# Mutating a minibinder against YtxJ

The target is the bacillithiol system redox-active protein YtxJ from the Chryseobacterium group.

Target sequence: MGFLDQFFGNSDTTENEKTSWQDLESVDEYRQALLHSFEKPVLFFKHSTTCFISKAVKKNLEKQISQSEDKHKVDLYYLDLLHFRPISNLMANDLNVSHQSPQAILIKNGEVKYNASHENIDFQNVVQALK

Starting binder sequence: SIKELFEEAAKNGSPEFRKELKKVYKEVKKDRKGALKKLRKSRKFTSLSPSERDAFLRLLIKVFREIPREQ

Predicted structure:
Amino acid sequence: MGFLDQFFGNSDTTENEKTSWQDLESVDEYRQALLHSFEKPVLFFKHSTTCFISKAVKKNLEKQISQSEDKHKVDLYYLDLLHFRPISNLMANDLNVSHQSPQAILIKNGEVKYNASHENIDFQNVVQALK
Amino acid sequence: SIKELFEEAAKNGSPEFRKELKKVYKEVKKDRKGALKKLRKSRKFTSLSPSERDAFLRLLIKVFREIPREQ
């Protein structure tokens, strides 16, 4: 019996697939995530917690990620637009993309490879943009 | 050019900022991934002002975009 079997069998939450978002709460964290994209693709997801449409879009994206065999090919970053709107504005200028809410932006090697908003956000298309 | 990007960033930088830029310039040309790892551990980098750290990170993003990829 291996250590990994014990770890999984010791489960608090391993059977509940929660999406592992890394929160962006500072400009420094955003720039570090962008630099990380030169090592592994990064998906930024921006969303407002008070908007009903955004909640539905986020839930659907999380479902798609949980069902994907390729979910580990990208690191996931979350931006709360209610509290951290200035970071979103910086991203728009920095990446030369229009601000949208909700919005998913895939970065690989410092370049935008996928950009979608609202109902157009689709994790299968994120995975295709990796190729 | 990468050299021009580093020179522009150094223009108004403190002596400590310029010294760290020179080290990173040499390391990035050899090993991009290793340079980031070393930078994250550098006490001299973490002791820079917030504005100098941001300028440093912005420079690195531009530099990494300029480094040719090999197939």

All structures and changes in binding described here are computed predictions rather than measurements.

## Step 1: L39I/F64Y

Would L39I/F64Y in the starting binder be a gain or a loss for binding to the target?

A predicted gain, and this variant becomes the working design. On binder helix 4, F64 lies against target L35 and F38, whereas Y64 touches only F38. Position 39, on helix 3, has no lasting target contact before or after. Binder R53 gains a salt bridge to target D28, which may help, but neither mutation can be credited alone.

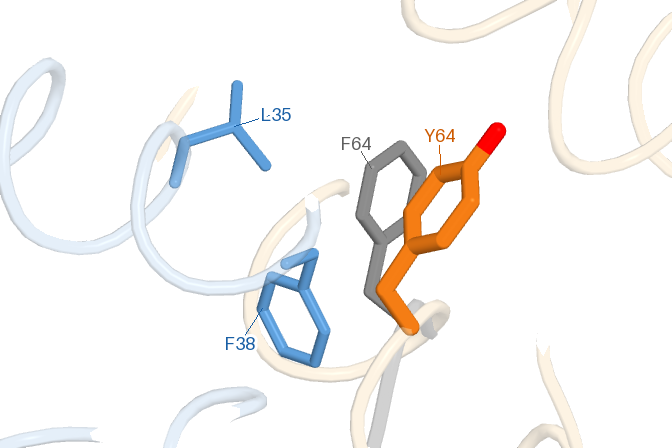
F64Y, with the old side chain in gray, the new one in orange, and target L35 and F38 in blue. In every panel, a dashed line is a polar contact in that particular model; the text counts only contacts that most of the models share.

## Step 2: L57S/R58W

With L57S/R58W, would the binder hold the target more firmly?

No, far less firmly, according to the prediction. On helix 4, L57 rests against target R31 and Q32, while serine offers only a hydrogen bond to Q32. W58 still touches target R31 and removes a pairing of like charges. Any relief may be outweighed by the lost leucine packing or by tryptophan's bulk.

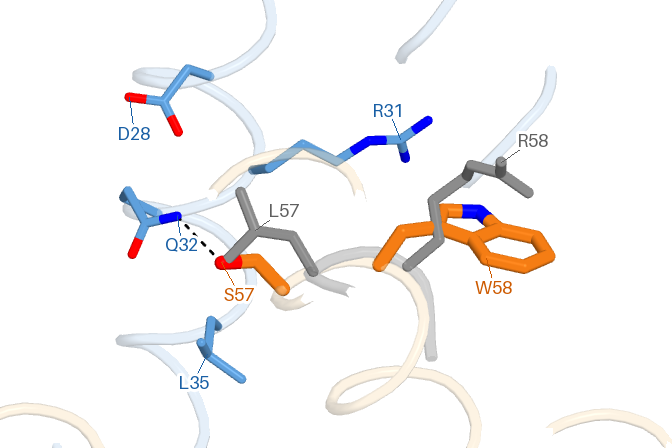
L57S/R58W beside target D28, R31, Q32 and L35.

## Step 3: R58W/I61M

Is the R58W/I61M variant going to bind the target worse?

Yes, it is predicted to bind much worse. In the working design, R58 touches target R31, and I61, also on helix 4, nestles against target R31, L34 and L35. The variant cannot be placed reliably, so its contacts are unknown. R58W is common to this loss and the previous one, making it suspect, though unproven.

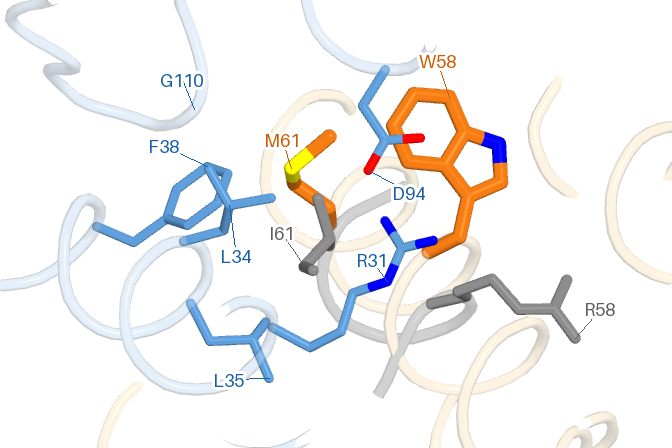
R58W/I61M with target R31, L34, L35, F38, D94 and G110.

## Step 4: L36S/L60Y

If L36S/L60Y were adopted, would it be worth keeping?

No, predicted binding declines sharply. Binder L36, on helix 3, meets target L35 and E39, and L60 reaches the same target leucine from helix 4. No dependable bound arrangement emerges for the variant. A small polar serine and a bulky tyrosine plausibly cover that hydrophobic side chain poorly.

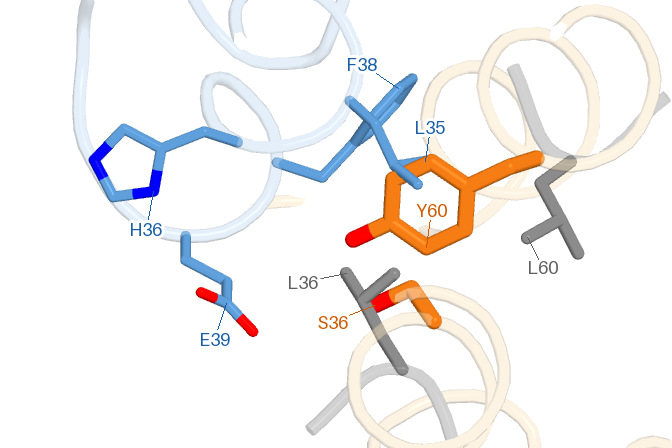
L36S/L60Y laid onto the earlier design's pose, near target L35, H36, F38 and E39.

## Step 5: R40L/L57Y/P68A

Does R40L/L57Y/P68A give the target a stronger partner than the working design?

Yes, a stronger predicted partner, which becomes the new working design. On helix 3, R40L trades a hydrogen bond to target H36 and a salt bridge to target E39 for nonpolar contact with target L35. Y57 keeps leucine's contacts with target R31 and Q32, extends to D28 and L35, and hydrogen-bonds to Q32. A68 touches target N109, where proline has no steady partner, and alanine may also suit helix 4 better. Any of the three could contribute.

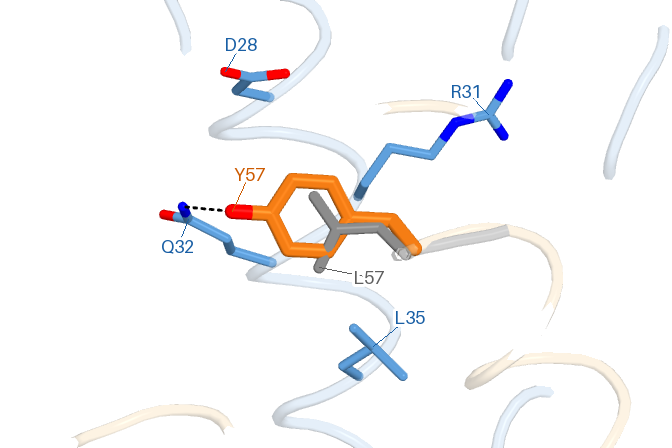
L57Y alongside target D28, R31, Q32 and L35.

## Step 6: L36V/I61L

Would L36V/I61L count as a gain or a loss for binding?

A computed loss. The shorter V36 keeps target L35 but exchanges target F38 for E39. L61 touches target L34 and L35, just as isoleucine does. Elsewhere, binder R69 loses its salt bridge to target E111, so even conservative changes of shape seem able to shift the interface.

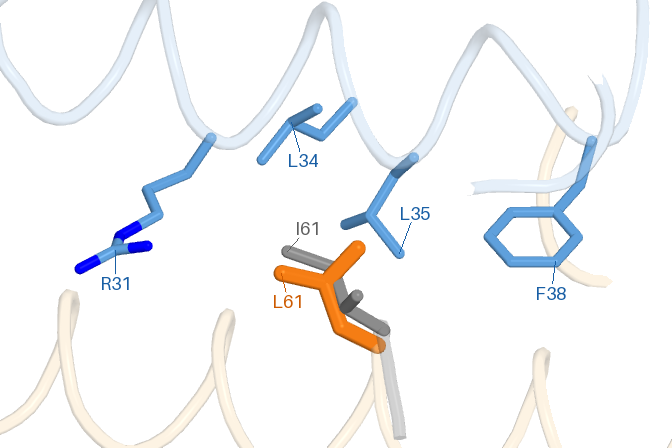
I61L among target R31, L34, L35 and F38.

## Step 7: K37E/R53L/A68G

Would a binder carrying K37E/R53L/A68G grip the target more firmly?

No, its expected grip is far weaker. In the working design, K37 on helix 3 touches target E39, R53 on helix 4 pairs with target D28, and A68 meets target N109. The variant's placement is uncertain, but chemistry suggests trouble: E37 would bring one acid near another, and L53 cannot form a salt bridge. Glycine may also loosen the helix.

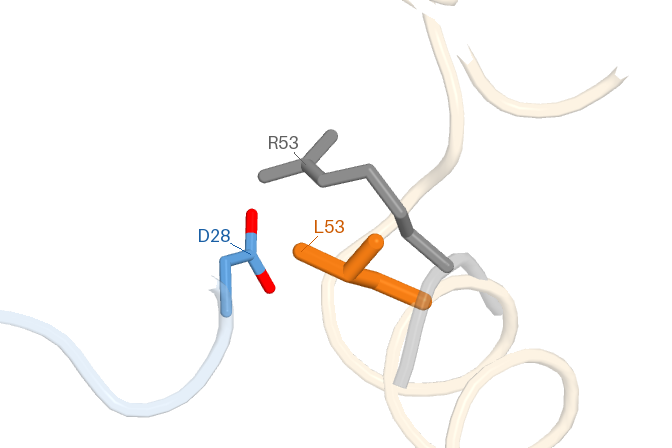
R53L laid onto the earlier design's pose, beside target D28.

## Step 8: L5E/R32P/E70Q

Does the L5E/R32P/E70Q variant bind worse?

No, it is modelled to bind about equally, and the working design stays. Binder positions 5 (helix 1), 32 (a loop) and 70 (helix 4) make no persistent target contact in either form. Binder L36 and L40 pick up contacts with target E39, and L40 with target H36, without evident benefit.

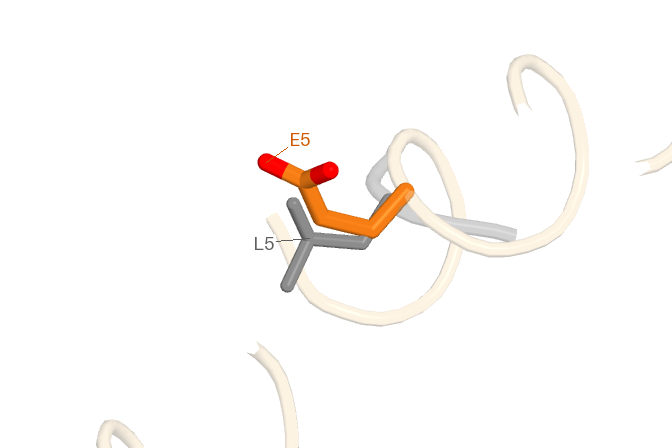
L5E, with no target residue close enough to be drawn.

## Step 9: D54E/L60M/V63L

Would D54E/L60M/V63L be worth keeping for binding purposes?

No, computed binding falls steeply. All three sit on helix 4: E54 preserves the salt bridge to target R31, M60 still meets target L35, and position 63 remains off the interface. These contacts do not explain the drop. The cause may be indirect, since binder L36 loses target L35 and F38, and binder R69 loses target E111.

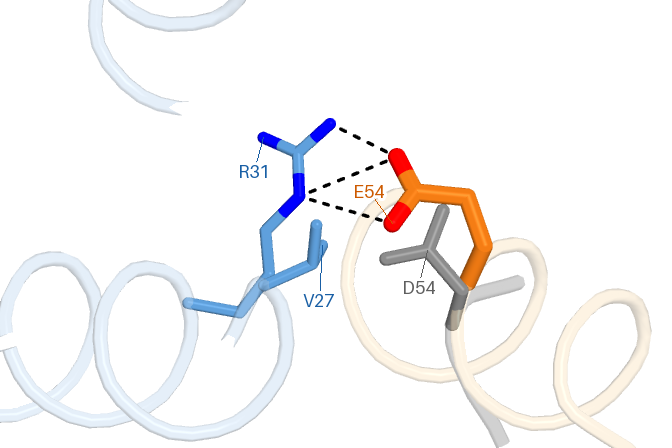
D54E near target V27 and R31.

## Step 10: D54Y/I61F

Does the target find a stronger partner in D54Y/I61F?

No, a weaker one is predicted. Y54 leans on target R31 but gives up aspartate's salt bridge, and binder R58 also loses contact with that arginine. F61 keeps target L34 and L35 and adds F38 and G110. The wider packing apparently fails to repay the lost charge pair, or the ring itself fits poorly.

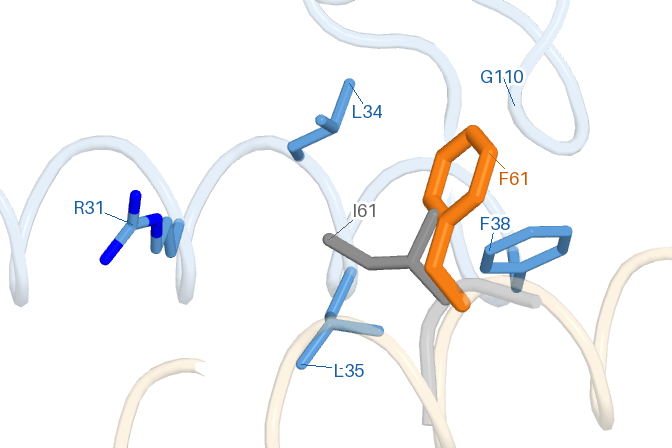
I61F with target R31, L34, L35, F38 and G110.

## Step 11: K37I/L60F/I61Y

Is K37I/L60F/I61Y a gain or a loss for binding?

A large predicted loss. I37 and F60 retain their respective contacts with target E39 and L35. Y61 keeps target L34, leaves L35, reaches F38 and hydrogen-bonds to the G110 backbone. Meanwhile, binder L36 loses target L35 and F38, suggesting that the added rings disturb how helix 3 sits.

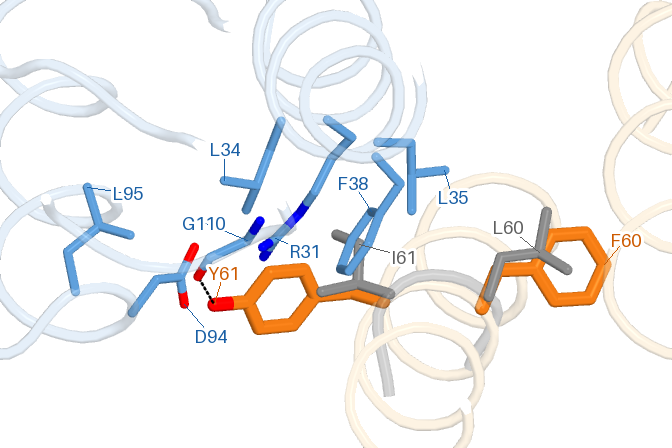
L60F/I61Y with target R31, L34, L35, F38, D94, L95 and G110.

## Step 12: R53Y/L60I/A68I

Given R53Y/L60I/A68I, would the binder hold on more firmly?

No, its modelled hold is much weaker. Binder R53, L60 and A68 contact target D28, L35 and N109 respectively, and the variant yields no trustworthy complex for comparison. Removing the positive charge opposite target D28 is one possible cause. Two branched isoleucines might also fit helix 4 badly.

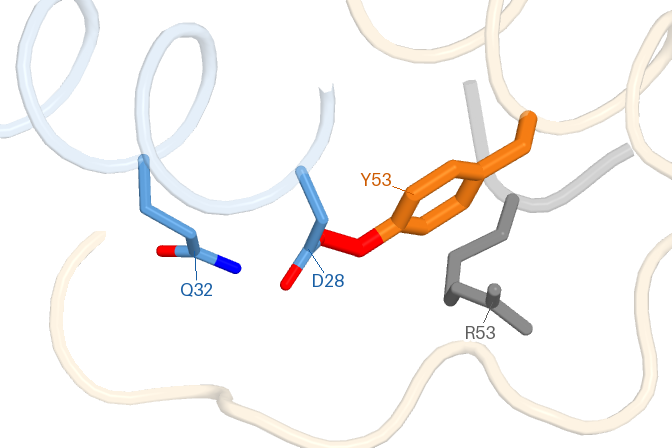
R53Y near target D28 and Q32.

## Step 13: E4Q/E20V/L60M

Is E4Q/E20V/L60M going to bind the target worse?

Yes, far worse in the prediction. Binder positions 4 (helix 1) and 20 (helix 2) have no stable target contact before or after, and M60 touches target L35 as leucine does. Packing is lost between binder L36, L40 and R53 and target F38, L35 and D28 respectively, though the mutated residues' own contacts do not show why.

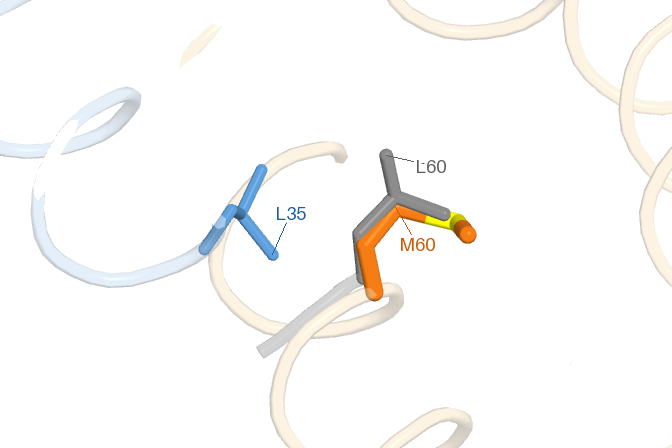
L60M beside target L35.

## Step 14: E4K/L60M

If E4K/L60M were adopted, would it earn its place?

Not especially, since predicted binding barely changes, and the working design stays. K4, like the glutamate it replaces, is off the interface, and M60 maintains contact with target L35. Methionine can evidently be tolerated here, which points to the accompanying mutations, or their combination with it, in steps 9 and 13.

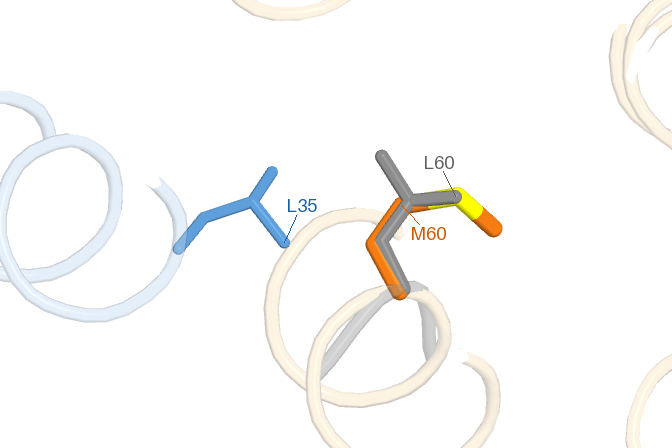
L60M and the neighboring target residue L35.

## Step 15: K37F/Y57H

Does K37F/Y57H offer the target a stronger partner?

No, it is expected to be a weaker one. F37 only grazes target E39, which lysine lies against. H57 retains target R31, Q32 and L35 but lacks tyrosine's contact with D28 and its hydrogen bond to Q32. The smaller ring may lack the reach, although losing the lysine could matter too.

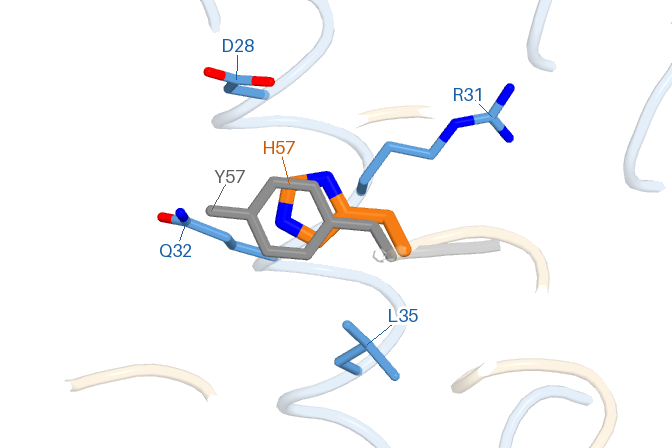
Y57H with target D28, R31, Q32 and L35.

## Step 16: L40F/R53E/R69M

Would binding gain or lose from L40F/R53E/R69M?

It is predicted to lose heavily. In the working design, L40 touches target L35, while R53 and R69 form salt bridges with target D28 and E111. The variant has no reliable bound position. Both bridges are presumably gone, and E53 may repel target D28, while the effect of the larger F40 cannot be separated out.

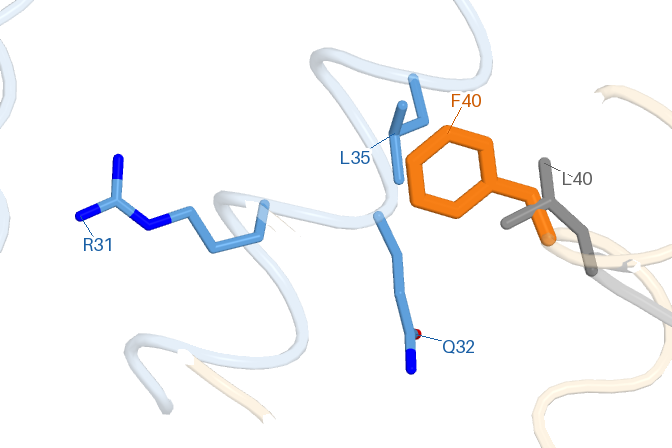
L40F laid onto the earlier design's pose, near target R31, Q32 and L35.

## Step 17: Y57F/A68K

Would Y57F/A68K make the binder hold the target more firmly?

No, the computed hold is far weaker. Without the hydroxyl, F57 keeps target R31 and L35 but loses D28 and Q32, hydrogen bond included. K68 touches target F38 as well as N109, while binder R69 loses its bridge to target E111 and binder R58 gains one to target D94. The hydroxyl probably matters, but A68K may share the blame.

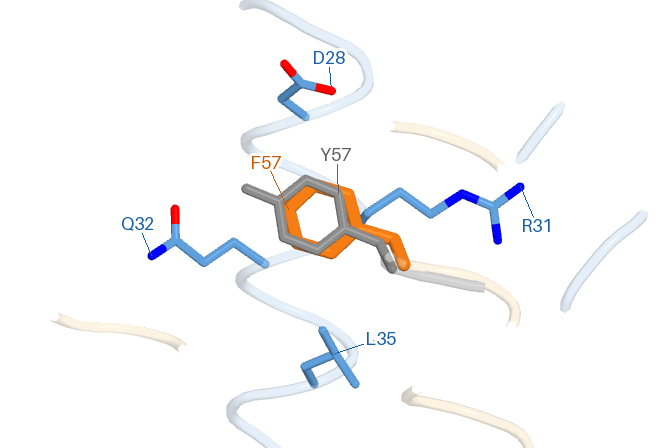
Y57F next to target D28, R31, Q32 and L35.

## What this target wants from a binder

The best design comes from step 5. It carries L39I/R40L/L57Y/F64Y/P68A and is predicted to bind far better than the starting binder.

Final sequence: SIKELFEEAAKNGSPEFRKELKKVYKEVKKDRKGALKKILKSRKFTSLSPSERDAFYRLLIKVYREIAREQ

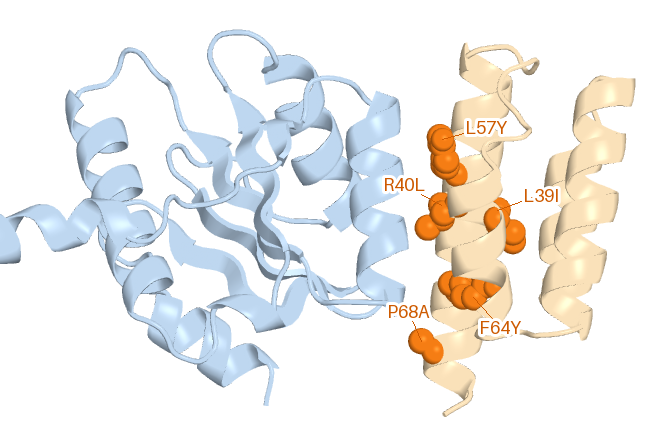
The whole final complex, with the target in pale blue, the binder in pale orange, and side chains that differ from the start as orange spheres.

The predictions favor a hydrophobic center over target L34, L35 and F38. The binder supplies it with leucines at 36, 40 and 60, isoleucine at 61 and tyrosine at 64, and methionine can be tolerated at 60. At binder position 57 they favor tyrosine, which spans target D28, R31, Q32 and L35 and hydrogen-bonds to Q32.

Around that center they favor complementary charges: binder R53 with target D28, binder D54 with target R31, binder R69 with target E111, and binder K37 near target E39. Binder R65 lies against target F38 and hydrogen-bonds to the backbone of target G110, while a small alanine at 68 meets target N109.

The predictions argue against removing or reversing those charges, shrinking binder L36, replacing Y57, or putting aromatic rings at 58, 60 or 61. Because every step combines mutations, these preferences are inferences from groups of changes rather than isolated effects.